# Minibinder design against an Ixodes ricinus protein

The target is a protein from Ixodes ricinus annotated as "putative regulation of interferon-beta production".

Target sequence: MSGGTTYCVSGFGKGLDMRPMNFKDTVQKIRVCSLCNVIPNTVVLLPCSHSLCELCFDKCLEDGERCLLDQERLGQECVEKLTLSEEKLATWQVACWNTPYGCTFSGSSISLLDHFEKHCTFHTVCCSRCDNYVLRSDVVGHLKSGCTALLTEDGPGTSY

Starting binder sequence: SKEFKEILKKNPDIPEKEIRKIFAKSLEKAGLSKDFKITKDGVEFSPKMEFRLLLLLAVNEGYELERKKYKKSQ

Here is the predicted structure of the unmutated complex.
């Protein structure tokens, strides 16, 4: 299985395209482009049983009309194009982009963007004083405690 | 074929070997026994039926066929 549990998506709009998505469940192979490992809204099914995104399919047609994975001949007339229904898209369960920083959100792709932009408290920023990443919600406390003493002196220090 | 689709919806974790057996049984009921054969390694389908199975699995994953643009009346 290529790519593991993190994939970029394409063709979904709403600020999701080409952003790495952390899927909670196994992503079925038919959803994933066999060449670029992106999950496209429209998948092209080849007679040789590979699935491609439209971009990769078009490039294969331009480059010699062959599937690059098995050299089988291709044509527009011998493939099927399928598009994911909007209702099915809403059922995909993904983690928040801030999961590495402690966010436990799990929900649909549509609710992810709303959560991330409006409700997530795990956004980080780079402190200009110490160059460490800190939670945005902690910035005031971080600066009051003398961030250099806490982060650059190898341990919890006494705030001066 | 509707019975096959219903089985897939009720059993999302069904192994591929079982899916192929069920699909073969569906073809037999439809009078298409020539489109598959049973071997010791499993069920083999004609190329047309292999592709049709792939399409059915994609629809089960929530995909919809695009209308083909070649005929405007469609």
């Amino acid at each position: 299985m290529s790519g593991g549990t993190t994939y970029c998506v394409s063709g979904f709009g709403k600020g999701l395209d080409m952003r790495p998505m952390n899927f909670k469940d196994t992503v079925q192979k038919i959803r994933v482009c066999s060449l670029c490992n992106v999950i496209p809204n429209t998948v092209v099914l080849l007679p040789c049983s590979h699935s491609l995104c439209e971009l990769c399919f078009d490039k294969c047609l331009e480059d010699g009309e062959r599937c690059l994975l098995d050299q089988e001949r291709l044509g527009q007339e011998c493939v099927e194009k399928l598009t994911l229904s909007e209702e099915k898209l809403a059922t995909w369960q993904v983690a928040c982009w801030n999961t590495p920083y402690g966010c436990t959100f799990s929900g649909s792709s549509i609710s992810l963007l709303d959560h991330f932009e409006k409700h997530c408290t795990f956004h980080t920023v780079c402190c200009s004083r110490c160059d460490n990443y800190v939670l945005r919600s902690d910035v005031v406390g971080h600066l009051k405690s003398g961030c250099t003493a806490l982060l650059t002196e190898d341990g919890p220090g006494t705030s001066y | 074929s509707k019975e096959f689709k219903e089985i897939l919806k009720k059993n999302p974790d069904i192994p591929e070997k079982e899916i192929r057996k069920i699909f073969a049984k569906s073809l037999e009921k439809a009078g298409l026994s020539k489109d598959f054969k049973i071997t010791k390694d499993g069920v083999e389908f004609s190329p047309k039926m292999e592709f049709r199975l792939l399409l059915l699995l994609a629809v089960n994953e929530g995909y919809e066929l695009e209308r083909k643009k070649y005929k405007k009346s469609q």

All structures and binding changes here are computed predictions, and none has been checked by measurement.

## Trial 1: Y63I/L65N

Y63I/L65N reduces predicted binding relative to the reference, the best design so far, which here is the starting binder. In the reference, binder loop residue Y63 lies against target R31, V43, L82, T83 and L84, while L65, on the adjoining strand, meets target E80 and L82. The edits remove a broad ring and a nonpolar side chain, which may cost buried surface. The variant cannot be placed reliably, so its own contacts are unknown.

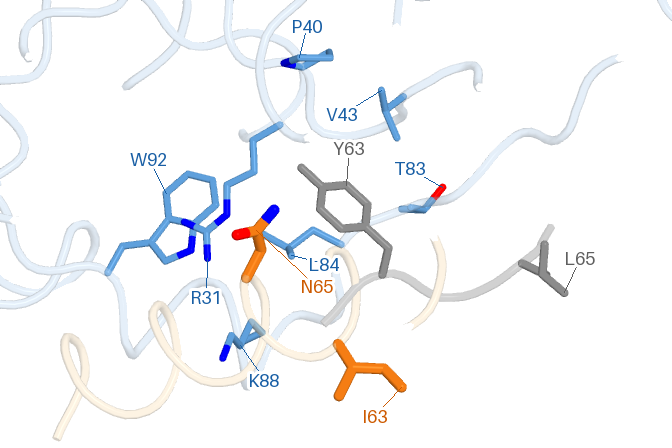
Y63I/L65N laid onto the reference pose near target R31, V43 and L84, with old side chains gray, new ones orange and target residues blue. Only one of the repeated predictions is pictured each time, with dashes for its possible hydrogen bonds; the text follows the consensus of the predictions, so the two can differ.

## Trial 2: L54M/L55E/E64W

With L54M/L55E/E64W, the modelled interaction gets weaker. Both leucines belong to the binder's third helix: L54 touches target I30, L45 and S49, and L55 touches target E80 and L82. Binder E64 forms a backbone hydrogen bond with target T83. No dependable pose emerges, but a glutamate at 55 could be repelled by target E80.

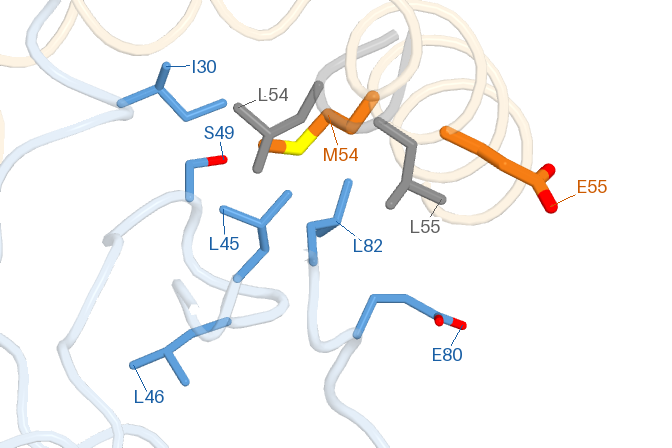
L54M and L55E overlaid on the reference pose, with target I30, L45, E80 and L82.

## Trial 3: L55F/L65I

L55F/L65I is computed to be unfavorable. The two binder leucines share the patch formed by target E80 and L82. Both replacements stay hydrophobic, so a poorer fit of the ring or the beta-branched isoleucine is a possible cause, although the variant's placement is too uncertain to tell.

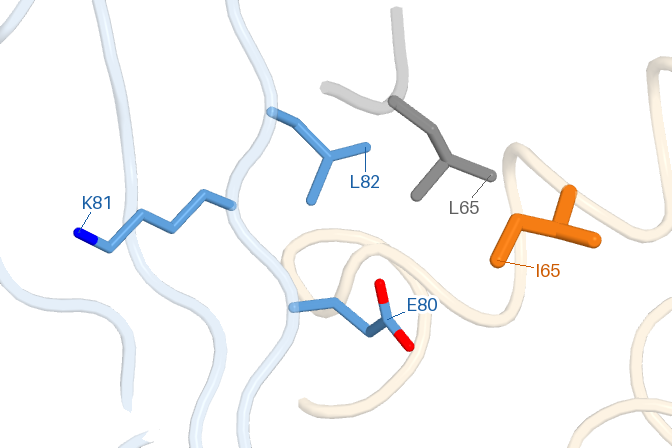
L65I superimposed on the reference pose beside target E80, K81 and L82.

## Trial 4: G62E/E64K

G62E/E64K leaves predicted binding essentially unchanged, and the reference stays. Binder loop residue G62 only grazes target T83, L84 and K88, and E64 binds target T83 through its backbone. Neither contact relies on a side chain, which may explain the tolerance, though the variant has no trustworthy pose to confirm it.

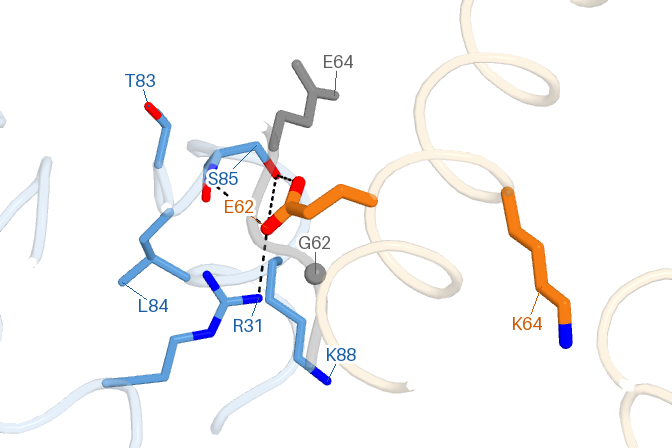
G62E/E64K near target T83, L84 and K88.

## Trial 5: E64I/L65N

The predicted effect of E64I/L65N is negative. Isoleucine could in principle keep the backbone bond from binder position 64 to target T83, while asparagine offers target L82 less nonpolar surface than L65 does. The binding mode is unresolved, and because L65N again comes with another edit, its share is unknown.

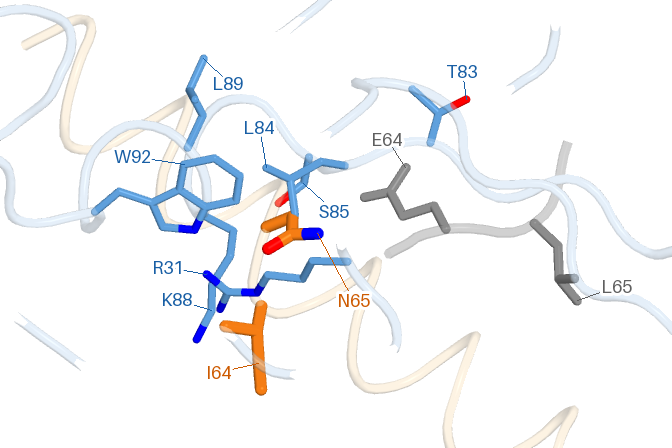
E64I/L65N laid onto the reference pose, with target T83, L84 and K88.

## Trial 6: F51R/A58S

F51R/A58S weakens the modelled interaction. On the binder's helix, F51 rests against target L45, L46, P47 and E80, and A58 against target I30. Charged and polar groups may suit these largely nonpolar surroundings poorly, but there is no reliable structure of the variant to show this.

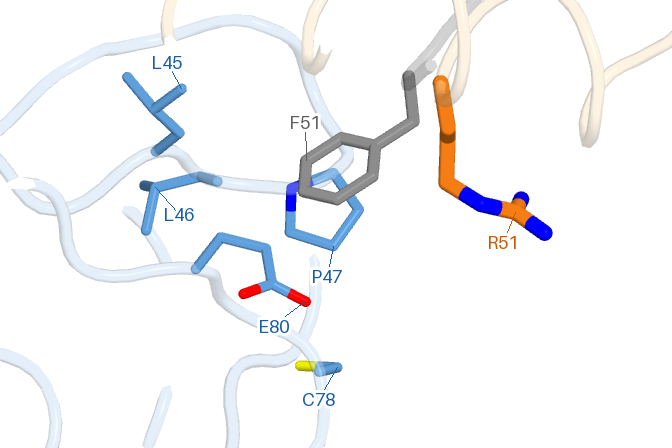
F51R overlaid on the reference pose near target L45, L46, P47 and E80.

## Trial 7: Y63F/E66Y

For Y63F/E66Y, predicted binding is reduced. Binder position 63 keeps its ring and loses its hydroxyl. In the reference, binder E66 lies along target K81, pairs with its backbone and hydrogen-bonds to target T83, but also sits near the like-charged target E54. Any relief of that repulsion seems to be outweighed, and the uncertain pose does not reveal by what.

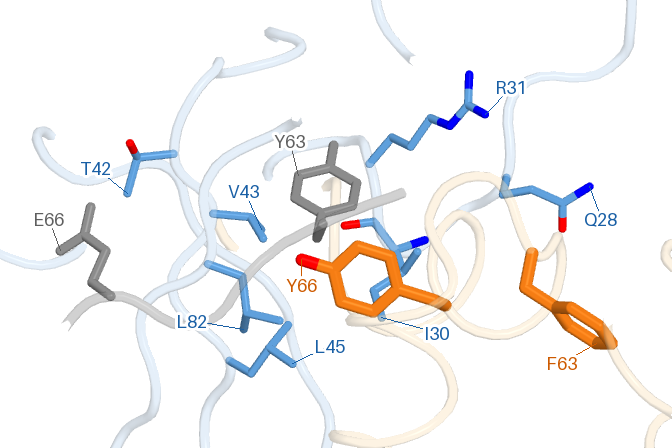
Y63F/E66Y superimposed on the reference pose, with target I30, R31, V43 and L82.

## Trial 8: E61Q/G62R/K68I

E61Q/G62R/K68I is computed to be unfavorable. Binder E61, at the end of the helix, touches target Q28 and forms a salt bridge with target R31, while binder K68 has no consistent partner. Glutamine cannot make that salt bridge, and R62 adds positive charge near target K88. Either could matter, but the variant is not placed with confidence.

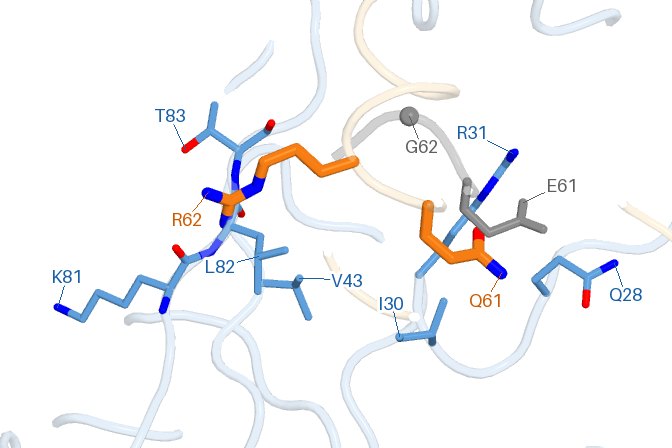
E61Q and G62R laid onto the reference pose near target Q28, R31 and T83.

## Trial 9: K48R/F51A/K68I

K48R/F51A/K68I greatly improves predicted binding and becomes the reference. The binder shifts on the target. Where F51 covered target L45, L46, P47 and E80, the small A51 sits against target P47 and S49. Binder positions 48 and 68 previously had no stable contacts. Now R48 brushes target P47, and I68 lies against target K81 and forms a backbone hydrogen bond with target V79.

Elsewhere, binder A58 reaches target L82, E61 hydrogen-bonds to target Q28, and R67 meets target E80. Binder Y63 leaves target V43, and E66 gives up its packing against target K81 and its bond to target T83. Removing the bulky ring may let the helix settle so that the binder's strand pairs further along the target's. No edit is isolated, however, and K68I is also part of the unfavorable trial 8.

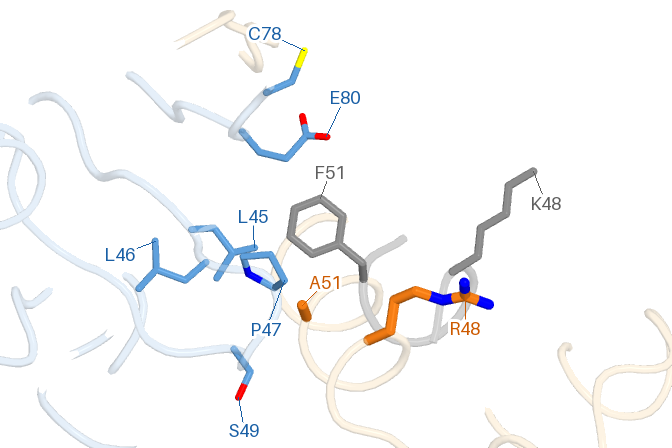
F51A and K48R with target L45, L46, P47 and S49.

## Trial 10: L65F/K69R

The modelled interaction gets weaker with L65F/K69R. On the binder's strand, F65 keeps the contact with target L82 but loses the one with E80. K69 lay firmly against target C78, whereas R69 only skims E77 and C78. Binder L55 also loses target E80, although Y70 gains a hydrogen bond to the backbone of target Q76. The larger side chains appear to loosen the fit around target C78 and E80.

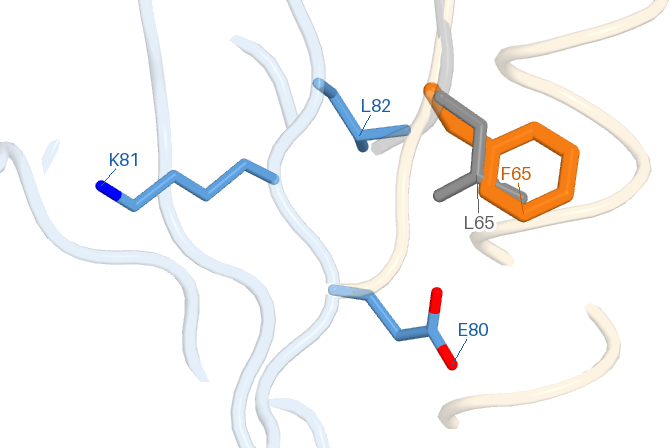
L65F beside target E80, K81 and L82.

## Trial 11: Y63L/I68T

Y63L/I68T has a negative predicted effect. Binder L63 still reaches target R31 and L82 but no longer covers T83 and L84. T68 keeps the contacts I68 made with target V79 and K81. New contacts form from binder L55 to target L45, E61 to target K88 and Y70 to target Q76, without making up the difference. The reduced coverage at 63 is the most visible cost, though threonine's smaller nonpolar surface may contribute.

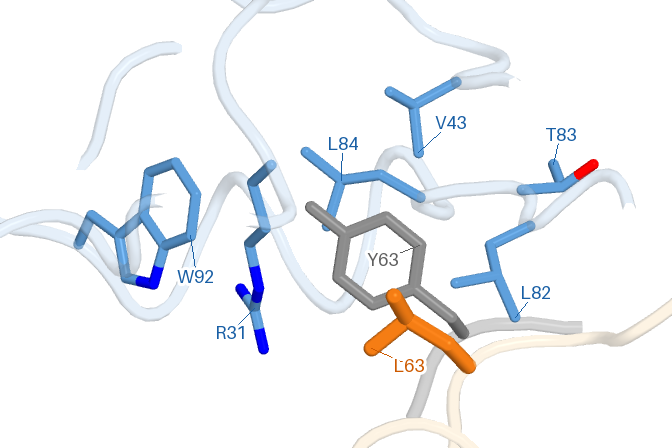
Y63L with target R31, L82, T83 and L84.

## Trial 12: L55Y/E64H

L55Y/E64H sharply reduces predicted binding. In the reference, binder L55 sits against target E80, and E64 pairs with the backbone of target T83. The variant has no well-defined pose. Tyrosine may be too large for position 55, as phenylalanine may be in trial 3, but an effect of H64 cannot be excluded.

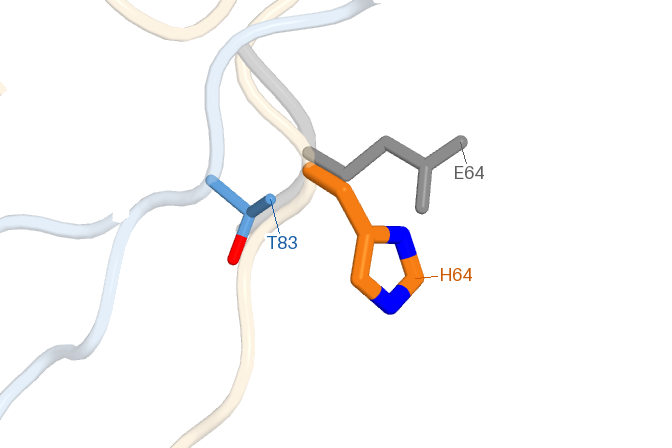
E64H next to target T83.

## Trial 13: R48K/L54W

R48K/L54W is computed to be strongly unfavorable. The first edit restores the starting lysine where binder R48 makes only light contact with target P47. The second puts a large indole where L54 fits against target L45 and S49. Crowding that pushes the helix away is plausible, though no reliable pose is available to show it.

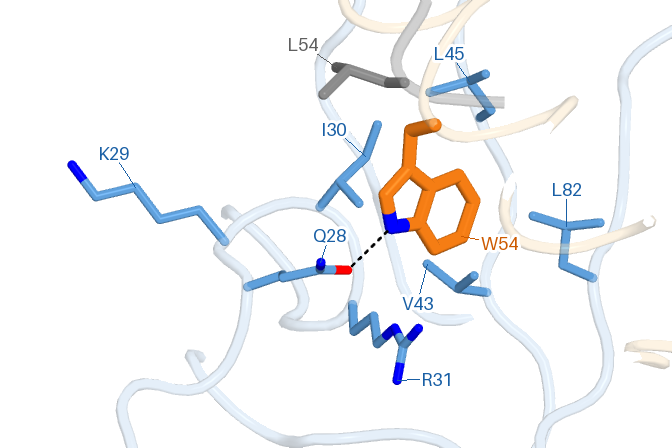
L54W with target I30, V43, L45 and L82.

## Trial 14: A58S/R67Y

With A58S/R67Y, the modelled interaction gets much weaker. Binder A58 presents its methyl group to target L82, and R67 lies along target E80 and forms a salt bridge with it. Tyrosine cannot supply that charge, and serine puts a hydroxyl beside a leucine. The variant's position is uncertain, so either or both could be responsible.

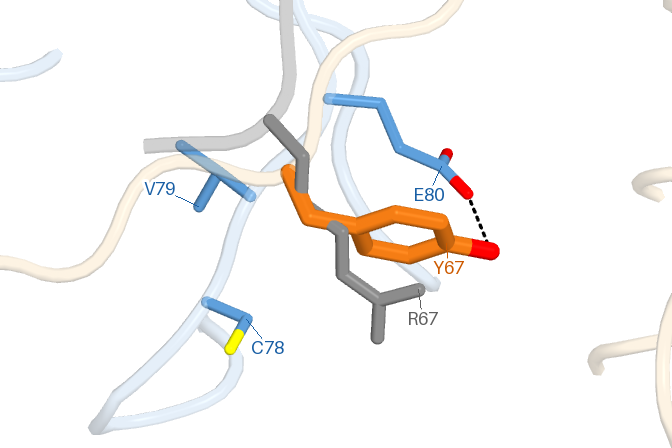
R67Y near target C78, V79 and E80.

## Trial 15: L65D/Y70I

L65D/Y70I improves predicted binding and is carried forward as the reference. Binder Y70 touched target F57, L61, G75, E77, C78 and V79 and hydrogen-bonded to the G75 backbone. I70 makes a more compact set of contacts with target L61, L74, E77 and V79, and keeps the backbone pairing with E77. Binder R48 also gains a salt bridge with target E77.

Binder D65 still touches target E80 and L82, but places a negative charge beside E80. The gain may therefore come from isoleucine's fit in the hydrophobic patch and from the new salt bridge, although the edits are not tested separately.

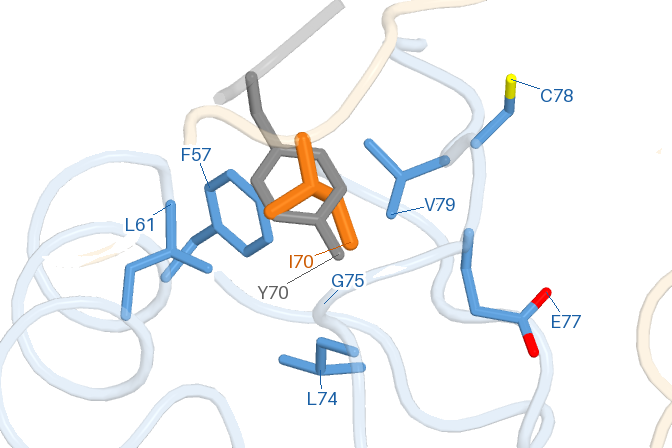
Y70I with target F57, L61, L74 and V79.

## Trial 16: S33E/D65H

The predicted effect of S33E/D65H is positive, and this variant becomes the reference. Binder loop position 33 has no lasting target contact before or after. H65 keeps the contacts with target E80 and L82 and replaces the like-charge pairing with a hydrogen bond to E80. That is the likelier source of the gain, though an indirect effect of S33E remains possible.

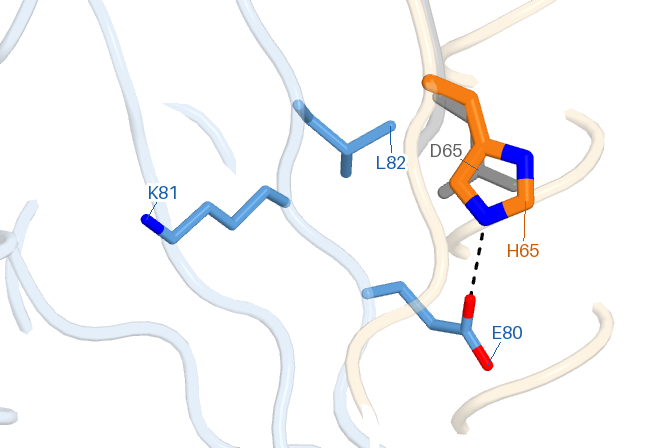
D65H beside target E80, K81 and L82.

## Trial 17: L54I/Y63K

L54I/Y63K causes a large drop in predicted binding. In the reference, binder L54 touches target L45, and Y63 covers target L82, T83 and L84. Isoleucine branches closer to the backbone and suits a helix less well, while lysine replaces a flat ring with a flexible, charged chain. Both are plausible costs, but the variant cannot be positioned dependably.

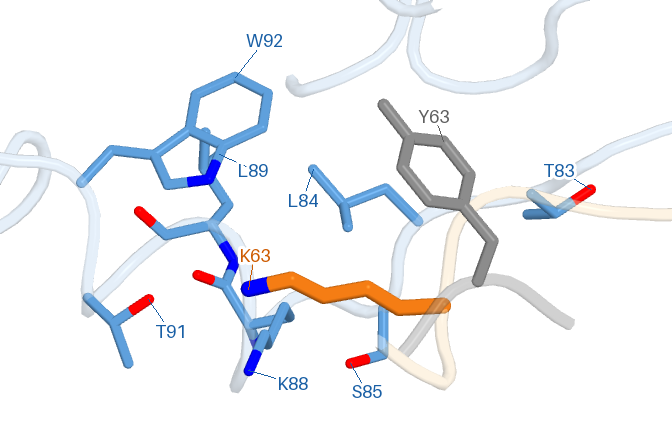
Y63K overlaid on the reference pose near target T83, L84 and K88.

## What the predictions favor

The best design is the trial 16 variant, which carries S33E/K48R/F51A/L65H/K68I/Y70I. Its predicted binding is much stronger than that of the starting binder, and its interface is modelled with confidence.

Final binder sequence: SKEFKEILKKNPDIPEKEIRKIFAKSLEKAGLEKDFKITKDGVEFSPRMEARLLLLLAVNEGYEHERIKIKKSQ

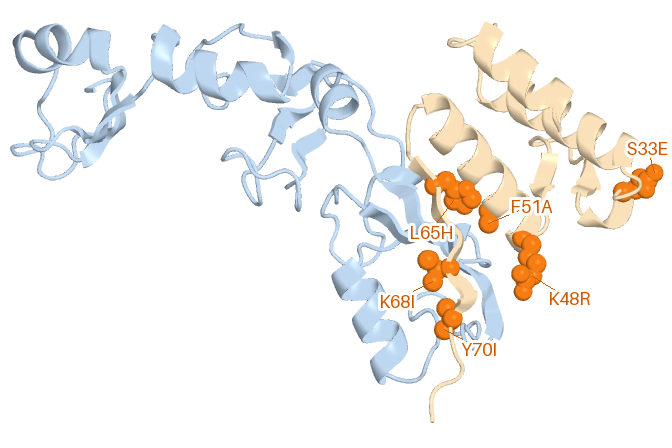
The final complex, with the target pale blue, the binder pale orange and side chains that differ from the start as orange spheres.

The predictions favor a binder strand running along the target's strand, with backbone hydrogen bonds from binder positions 64, 66, 68 and 70 to target T83, K81, V79 and E77. On that strand, they favor isoleucine at 68 against target K81 and at 70 against target F57, L61, L74 and V79. Target E80 is best served by a hydrogen-bonding histidine at 65 and an arginine at 67. Binder R48 and E61 add salt bridges to target E77 and R31.

On the helix, the favored side chains are nonpolar and modest in size: alanine at 51 against target P47 and S49, leucines at 54 and 55 against target L45, E80 and L82, and alanine at 58 against target L82. In the loop that follows, tyrosine at 63 covers target L82, T83 and L84, and every variant that replaces it has weaker predicted binding.

Since edits always come in groups, these preferences are inferences. The predictions argue against aromatic rings at binder positions 54 and 55, serine at 58, acidic side chains facing target E80, and giving up the salt bridges made by binder E61 and R67.